A nanobody against a bacterial RNA-binding protein

An arginine stands just past a short helix in an RNA-binding protein from Eubacteriales, offering a positive charge, hydrogen-bond donors and a long flank to pack against. Beside it, the helix and neighboring strands present a largely nonpolar patch, bordered by a glutamine and a loop rich in charged residues. The binder is a nanobody, numbered sequentially along its chain rather than by an antibody scheme. All structures here are computed, and every verdict on binding comes from a prediction, not a measurement.

Target sequence: MMERLPFEIGRAVQSRQGRDAGRCFVILQVVDEQFVMMADGLTRKLDHPKKKKVKHLHPKPCKMEGVAEGIASRQLLDSDLRKFLKANGLEIDQPLCKEG

Starting nanobody: QVQLVETGGGLVQAGGSLRLSCAASGNTSSINIMGWFRQAPGKQRELVAAIYSSGTTVYADSVKGRFTISRDNTKGSVYLQMNSLKPEDTAVYYCAAYIWDESSRFVDYWGRGTQVTVSS

Predicted structure:
Amino acid sequence: MMERLPFEIGRAVQSRQGRDAGRCFVILQVVDEQFVMMADGLTRKLDHPKKKKVKHLHPKPCKMEGVAEGIASRQLLDSDLRKFLKANGLEIDQPLCKEG
Amino acid sequence: QVQLVETGGGLVQAGGSLRLSCAASGNTSSINIMGWFRQAPGKQRELVAAIYSSGTTVYADSVKGRFTISRDNTKGSVYLQMNSLKPEDTAVYYCAAYIWDESSRFVDYWGRGTQVTVSS
């Protein structure tokens, strides 16, 4: 059976374009059919996440648990996102604008 | 600017039910998450339940199966149905609303709270 990776809270995604191209993030909120809010705890932080079109994102097979609960309780930290991405081999440690 | 007003608190016997309401006014179209927190005397404020604009709901473990959060998007209201109440549920219950914006910071708004007292 074919399984589809949904765009849902906690889903890891990789950006296909823009300043974020190649970087991975965690979905924090599904805005609508076209948009999500995402962060990686480094280049896009929890208090200033990025709104991104889902068509510019490639979903990854890993999902962070407890994200919706952590946001609502205000207990989720940027370091939690960084740890999750690192644990799944999705962290990029290069600067955002390395030739700037 | 968002203002939140809670109603529906009161005194109830253990095993009883209450329904809390939170009416939001002001610039409510930007609210992404609404929820309920509670604070008992001498304790820290804790999340009870929240509902995302997408419909996703979250609950504290201590209230799962007993409390239900719902919302009326047309009125900007959120509700907490509290069944099988226990004395441990005694607290001031606060409504909260969260706004996110790509160009700005995470912003929260809080109501004044409504007292819930559950007697044994």

At the start, the target's arginine, R74, forms a salt bridge with binder D108 and lies against binder Y98 and F106. Binder Y52 and V58, in CDR2, rest on the target helix, while W100, in CDR3, covers target L28, Q29 and I71. This design is the first baseline. All mutations are in the binder, and a variant is carried forward only when it becomes the new baseline.

Y98->N + D101->G + F106->R, all in CDR3, is predicted to impair binding severely, leaving no reliable pose. Binder Y98 and F106 both lie against target R74, and Y98 also hydrogen-bonds to the backbone of target A72; D101 has no lasting contact. Removing both rings and bringing a positive charge near the arginine is a plausible cause.

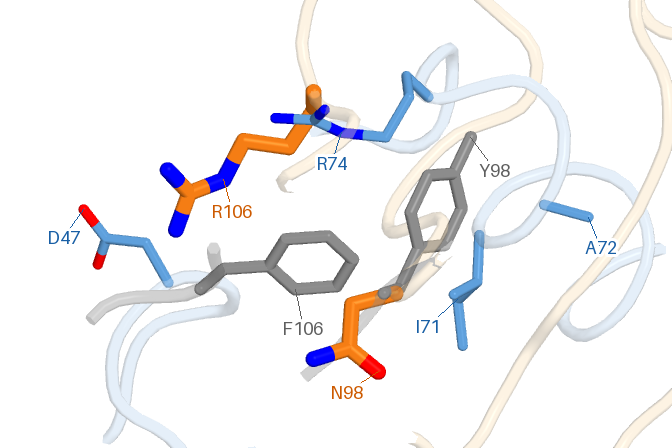
F106->R and Y98->N on the earlier pose near target D47, I71, A72 and R74, with old side chains gray, new ones orange and target residues blue. Dashes in these pictures mark polar contacts in a single prediction; a bond that most other predictions lack is treated as absent in the text.

E102->R + R105->H comes out far behind in the prediction. Binder E102 forms a salt bridge with target K50 and packs against K51, whereas the arginine finds no stable partner, probably repelled by those lysines. Histidine at 105, like the arginine it replaces, only grazes the target loop.

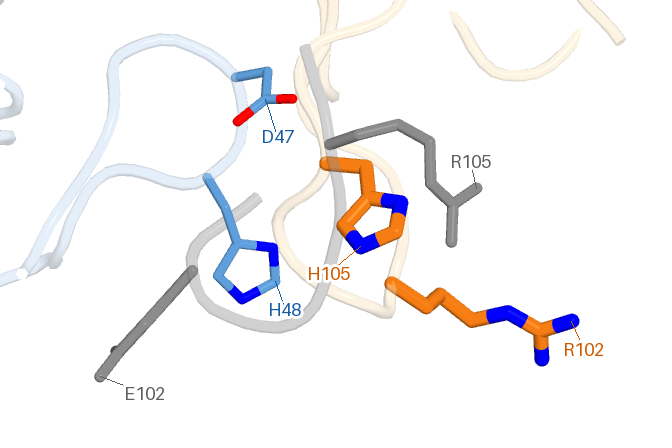
E102->R and R105->H near target D47 and H48, with the old binder laid onto the new pose.

N32->S + I33->N, in CDR1, is expected to enhance affinity and becomes the baseline. Serine hydrogen-bonds to target Q29, where asparagine merely packed, and N33 hydrogen-bonds to target R74, replacing an isoleucine that made little contact. Binder Y98 and E102 each lose a hydrogen bond, but framework F37 reaches R74 and CDR2 gains contacts with target A72. The new polar pairings may outweigh the losses.

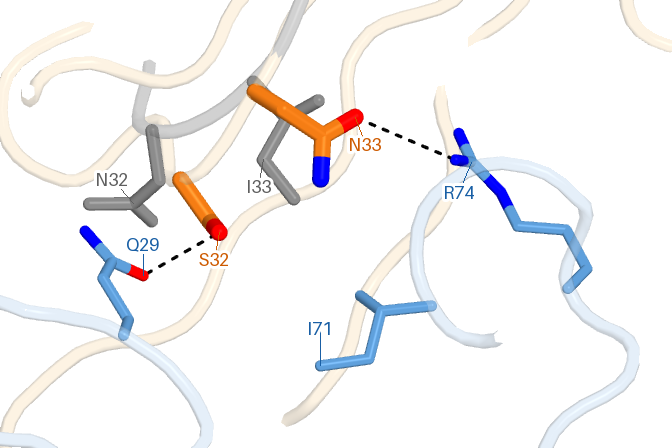
N32->S and I33->N with target Q29, I71 and R74.

Predicted binding is stronger with Y52->F + Y98->L + S104->N, which becomes the next baseline. Phenylalanine gives up the tyrosine's hydrogen bonds to the helix backbone but packs on target I9, A68, I71 and A72, a nonpolar surface suited to a plain ring. Binder L98 still touches target R74, and N104 gains contact with target M37. The credit cannot be divided among them.

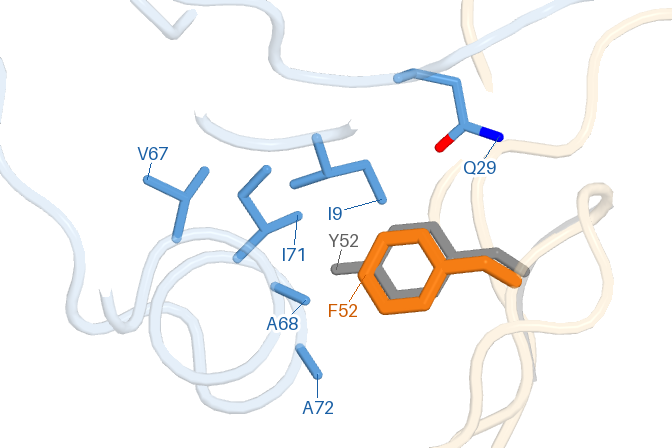
Y52->F with target I9, Q29, A68, I71 and A72.

T56->I + T57->I + W100->Y scores about level with the baseline, which stays. The CDR2 isoleucines add almost no contact. Tyrosine keeps the tryptophan's packing on target Q29 and V31 but loses M37, so a smaller ring appears tolerable here.

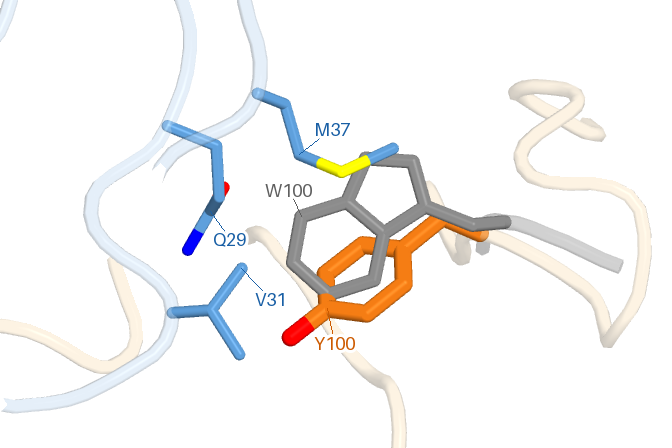
W100->Y with target Q29, V31 and M37.

With W100->T + R105->K, predicted binding is much weaker and no credible complex emerges. Threonine is probably too short to cover the strand surface beneath the tryptophan. Lysine keeps the charge at 105 but lacks the flat guanidinium group of the arginine, which now packs on target H48.

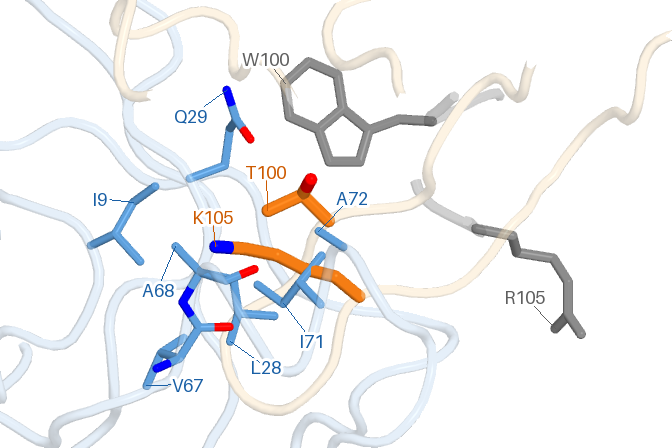
W100->T and R105->K on the earlier pose, with target L28, Q29 and I71 among the residues drawn.

A97->V + R105->V + D108->T scores far below the baseline, without a dependable pose. Binder A97 only brushes target R74, but D108 supplies its salt bridge, which neutral threonine cannot replace. Valine at 105 may also fall short of target H48.

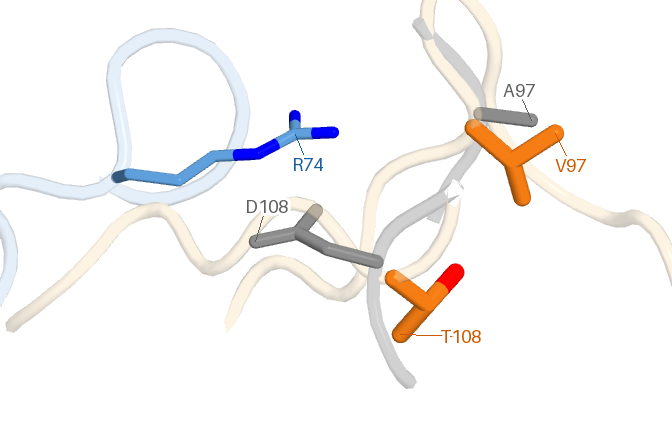
D108->T and A97->V on the earlier pose beside target R74.

W100->Y + S103->E + F106->P comes out ahead in the prediction and is adopted as the baseline. Binder Y100 now packs on target Q29, M37 and P49, while E103 retains the serine's backbone hydrogen bond to target H48. Proline packs on target D47, giving up the phenylalanine's backbone bond to that residue and its contact with P49. Since the tyrosine brought no gain in its earlier combination, the benefit may involve proline stiffening CDR3 or glutamate complementing a basic neighborhood.

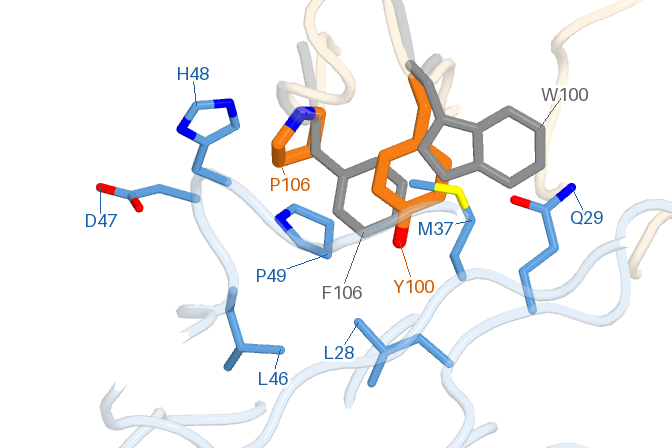
W100->Y and F106->P with target Q29, M37, D47, H48 and P49.

N33->Y + A50->L + L98->E is expected to reduce affinity sharply, and the model settles on no trustworthy pose. Binder N33 hydrogen-bonds to target R74, while A50 and L98 lightly touch the helix. Larger side chains at 33 and 50 may crowd this area, and glutamate puts a charge near nonpolar target I71.

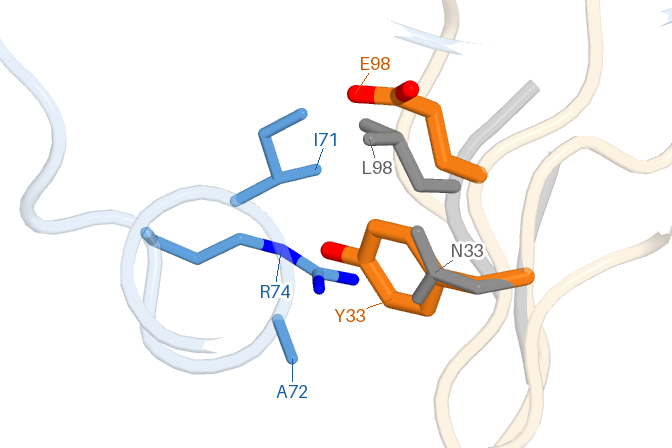
L98->E and N33->Y on the earlier pose near target I71, A72 and R74.

For S32->H + F52->L, the prediction is far weaker binding. Histidine packs on target Q29 and V31 but loses the serine's hydrogen bond, and leucine retains only target A68 from the patch the ring covered. Binder S53 trades its bond to Q29 for one to the backbone of target V30, and binder N33 releases R74. The loss seems to spread beyond the mutated positions.

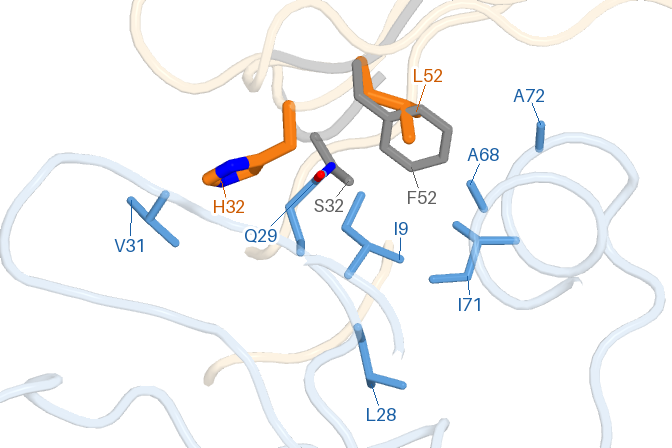
S32->H and F52->L with target I9, Q29, V31, A68, I71 and A72.

N33->D + S54->T + R105->L falls far behind in the prediction. Aspartate might seem a natural partner for target R74, yet it makes no lasting contact where asparagine made a hydrogen bond. Binder T54 packs on target V30, but L105 leaves target H48, the pose shifts, and binder S32 and S53 lose their bonds to target Q29. Charge complementarity alone appears insufficient.

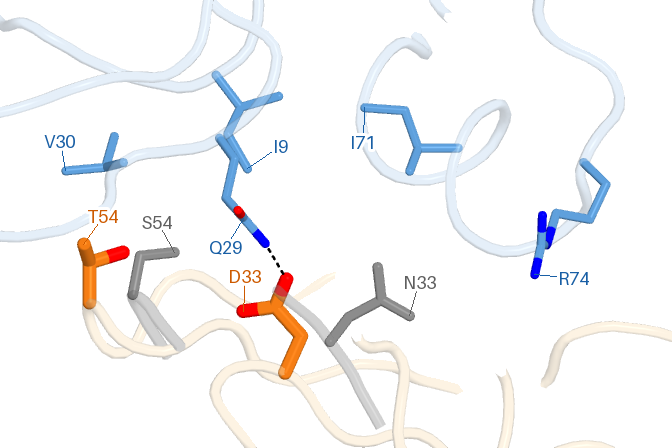
N33->D and S54->T with target Q29, V30 and R74.

F52->Y + T56->A + A97->I is predicted to weaken binding greatly. The binder shifts, none of the new residues holds a contact, and the packing of binder F52 on the helix is gone. Tyrosine sat well here in earlier baselines, so its hydroxyl is an incomplete explanation; extra bulk at 97, beside target R74, may contribute.

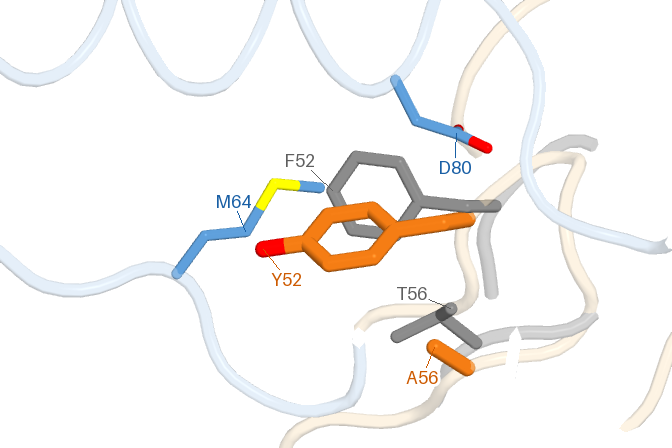
F52->Y and T56->A with target M64 and D80, the old binder laid onto the new pose.

A50->I + N104->F + D108->Q scores far lower, with no convincing placement. Glutamine cannot keep the salt bridge to target R74. The other mutations add bulk where binder A50 grazes target A72 and binder N104 meets target M37, so crowding is also possible.

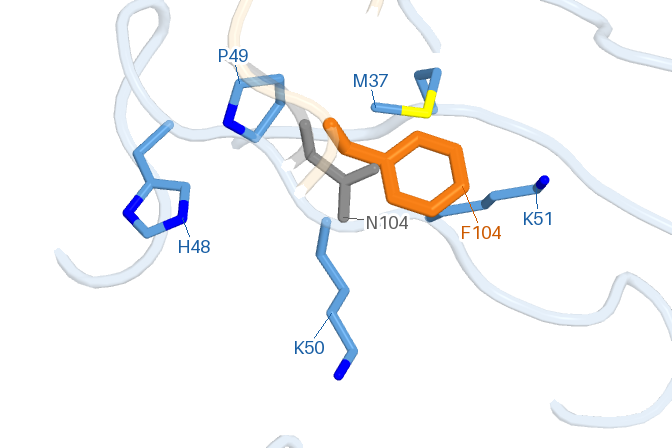
N104->F on the earlier pose near target M37, H48 and P49.

Predicted binding drops steeply with V58->F + L98->I + R105->K, and the pose is unresolved. Binder V58 fits against target A68, E69 and A72, where a ring may be too large. The changes at 98 and 105 look conservative, although the lysine also appeared in an earlier variant that lost its pose.

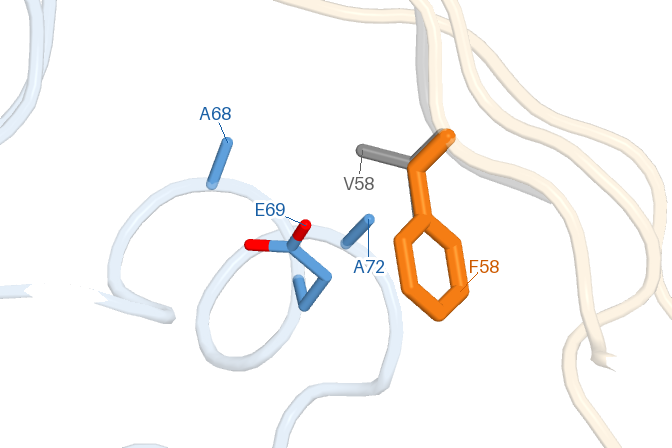
V58->F on the earlier pose beside target A68, E69 and A72.

A50->D + Y100->R is expected to reduce affinity drastically and yields no reliable complex. Aspartate brings a charge close to target A72, and arginine replaces the ring lying on target Q29, M37 and P49. Both charges would probably be costly to bury on these largely nonpolar surfaces.

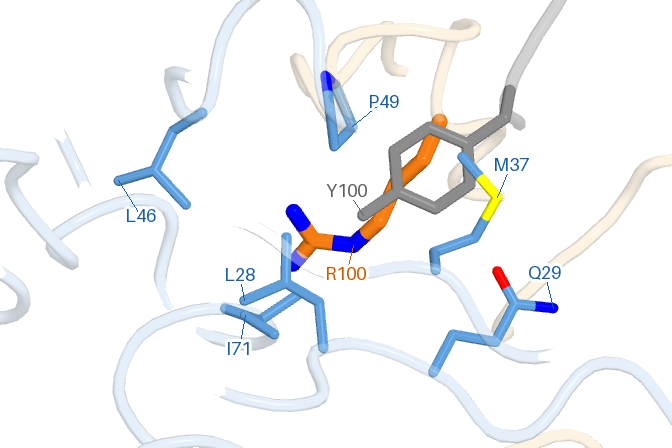
Y100->R on the earlier pose with target L28, Q29, M37 and P49.

F52->W + S53->T + Y100->F scores below the baseline. Both new rings contact the same target residues as their predecessors, but T53 loses the serine's hydrogen bond to target Q29. Binder N33 also loses its bond to target R74, and V58 its contact with target A72. Aromatic coverage apparently does not make up for these losses.

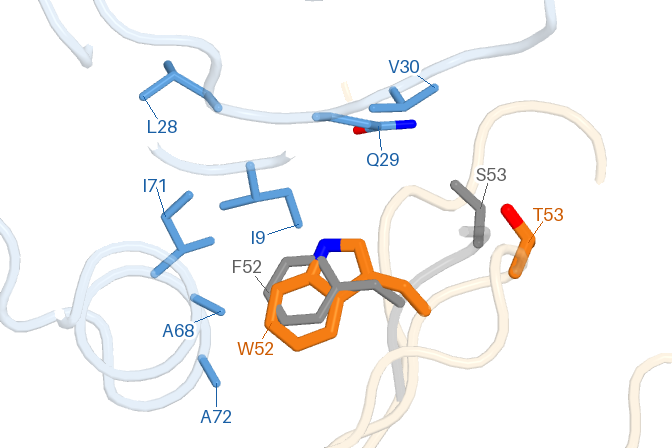
F52->W and S53->T with target I9, Q29, A68, I71 and A72.

I31->Y + S32->N + L98->E is predicted to impair binding heavily, with no dependable pose. Binder I31 only skims target Q29, to which S32 hydrogen-bonds. Asparagine was accommodated at 32 in the starting design, so the bulky tyrosine or the glutamate near target I71 is a likelier cause of the lost pose.

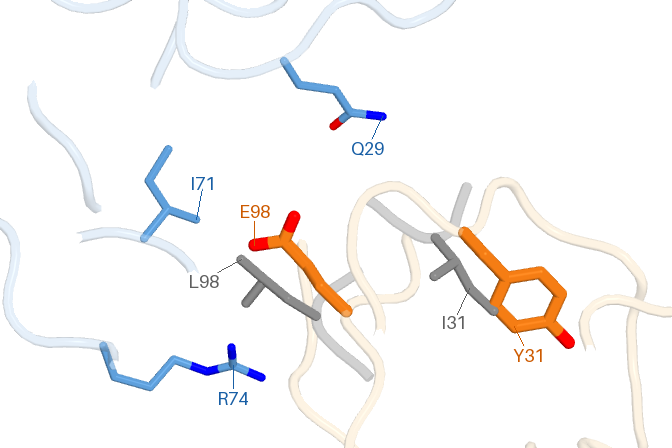
L98->E and I31->Y on the earlier pose near target Q29, I71 and R74.

N33->D + N104->S + D108->F comes out far behind in the prediction, again without a settled pose. The mutations replace both polar partners of target R74 and shorten the residue touching target M37. Serine served at 104 in earlier baselines, which points toward the changes around the arginine.

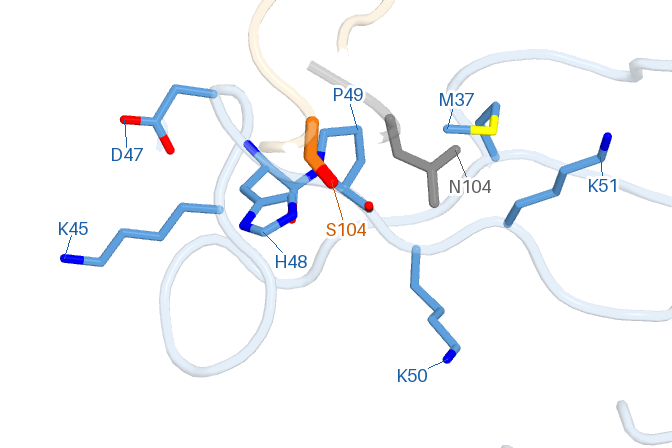
N104->S on the earlier pose near target M37, H48 and P49.

The best design is the standing baseline, which carries N32->S + I33->N + Y52->F + Y98->L + W100->Y + S103->E + S104->N + F106->P. Its modelled interface is confident, and its predicted binding is far stronger than that of the start.

Final nanobody: QVQLVETGGGLVQAGGSLRLSCAASGNTSSISNMGWFRQAPGKQRELVAAIFSSGTTVYADSVKGRFTISRDNTKGSVYLQMNSLKPEDTAVYYCAALIYDEENRPVDYWGRGTQVTVSS

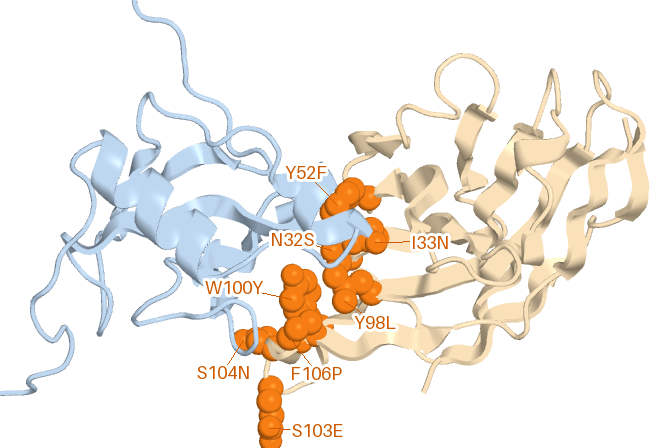
The final complex, with the target pale blue, the binder pale orange and side chains that differ from the start as orange spheres.

Because mutations came in groups, the preferences of single positions remain inferences. The predictions favor surrounding target R74 with an aspartate at binder 108, a neutral asparagine at 33 and framework F37. For target Q29, they favor small hydrogen-bonding serines at binder 32 and 53. The nonpolar surfaces suit aromatic rings: phenylalanine at binder 52 over target I9 and the helix, and tyrosine at binder 100 over target M37 and P49. Binder V58 and framework L47 complete the helix contact, while binder E103, N104, R105 and P106 line target M37 and the loop at D47 and H48.

The predictions disfavor combinations that remove the charge at binder 108, replace R105, or give up the ring at 52 or 100. They also argue against enlarging binder A50 or V58, putting glutamate at 98, and pointing a positive charge at the target's lysines.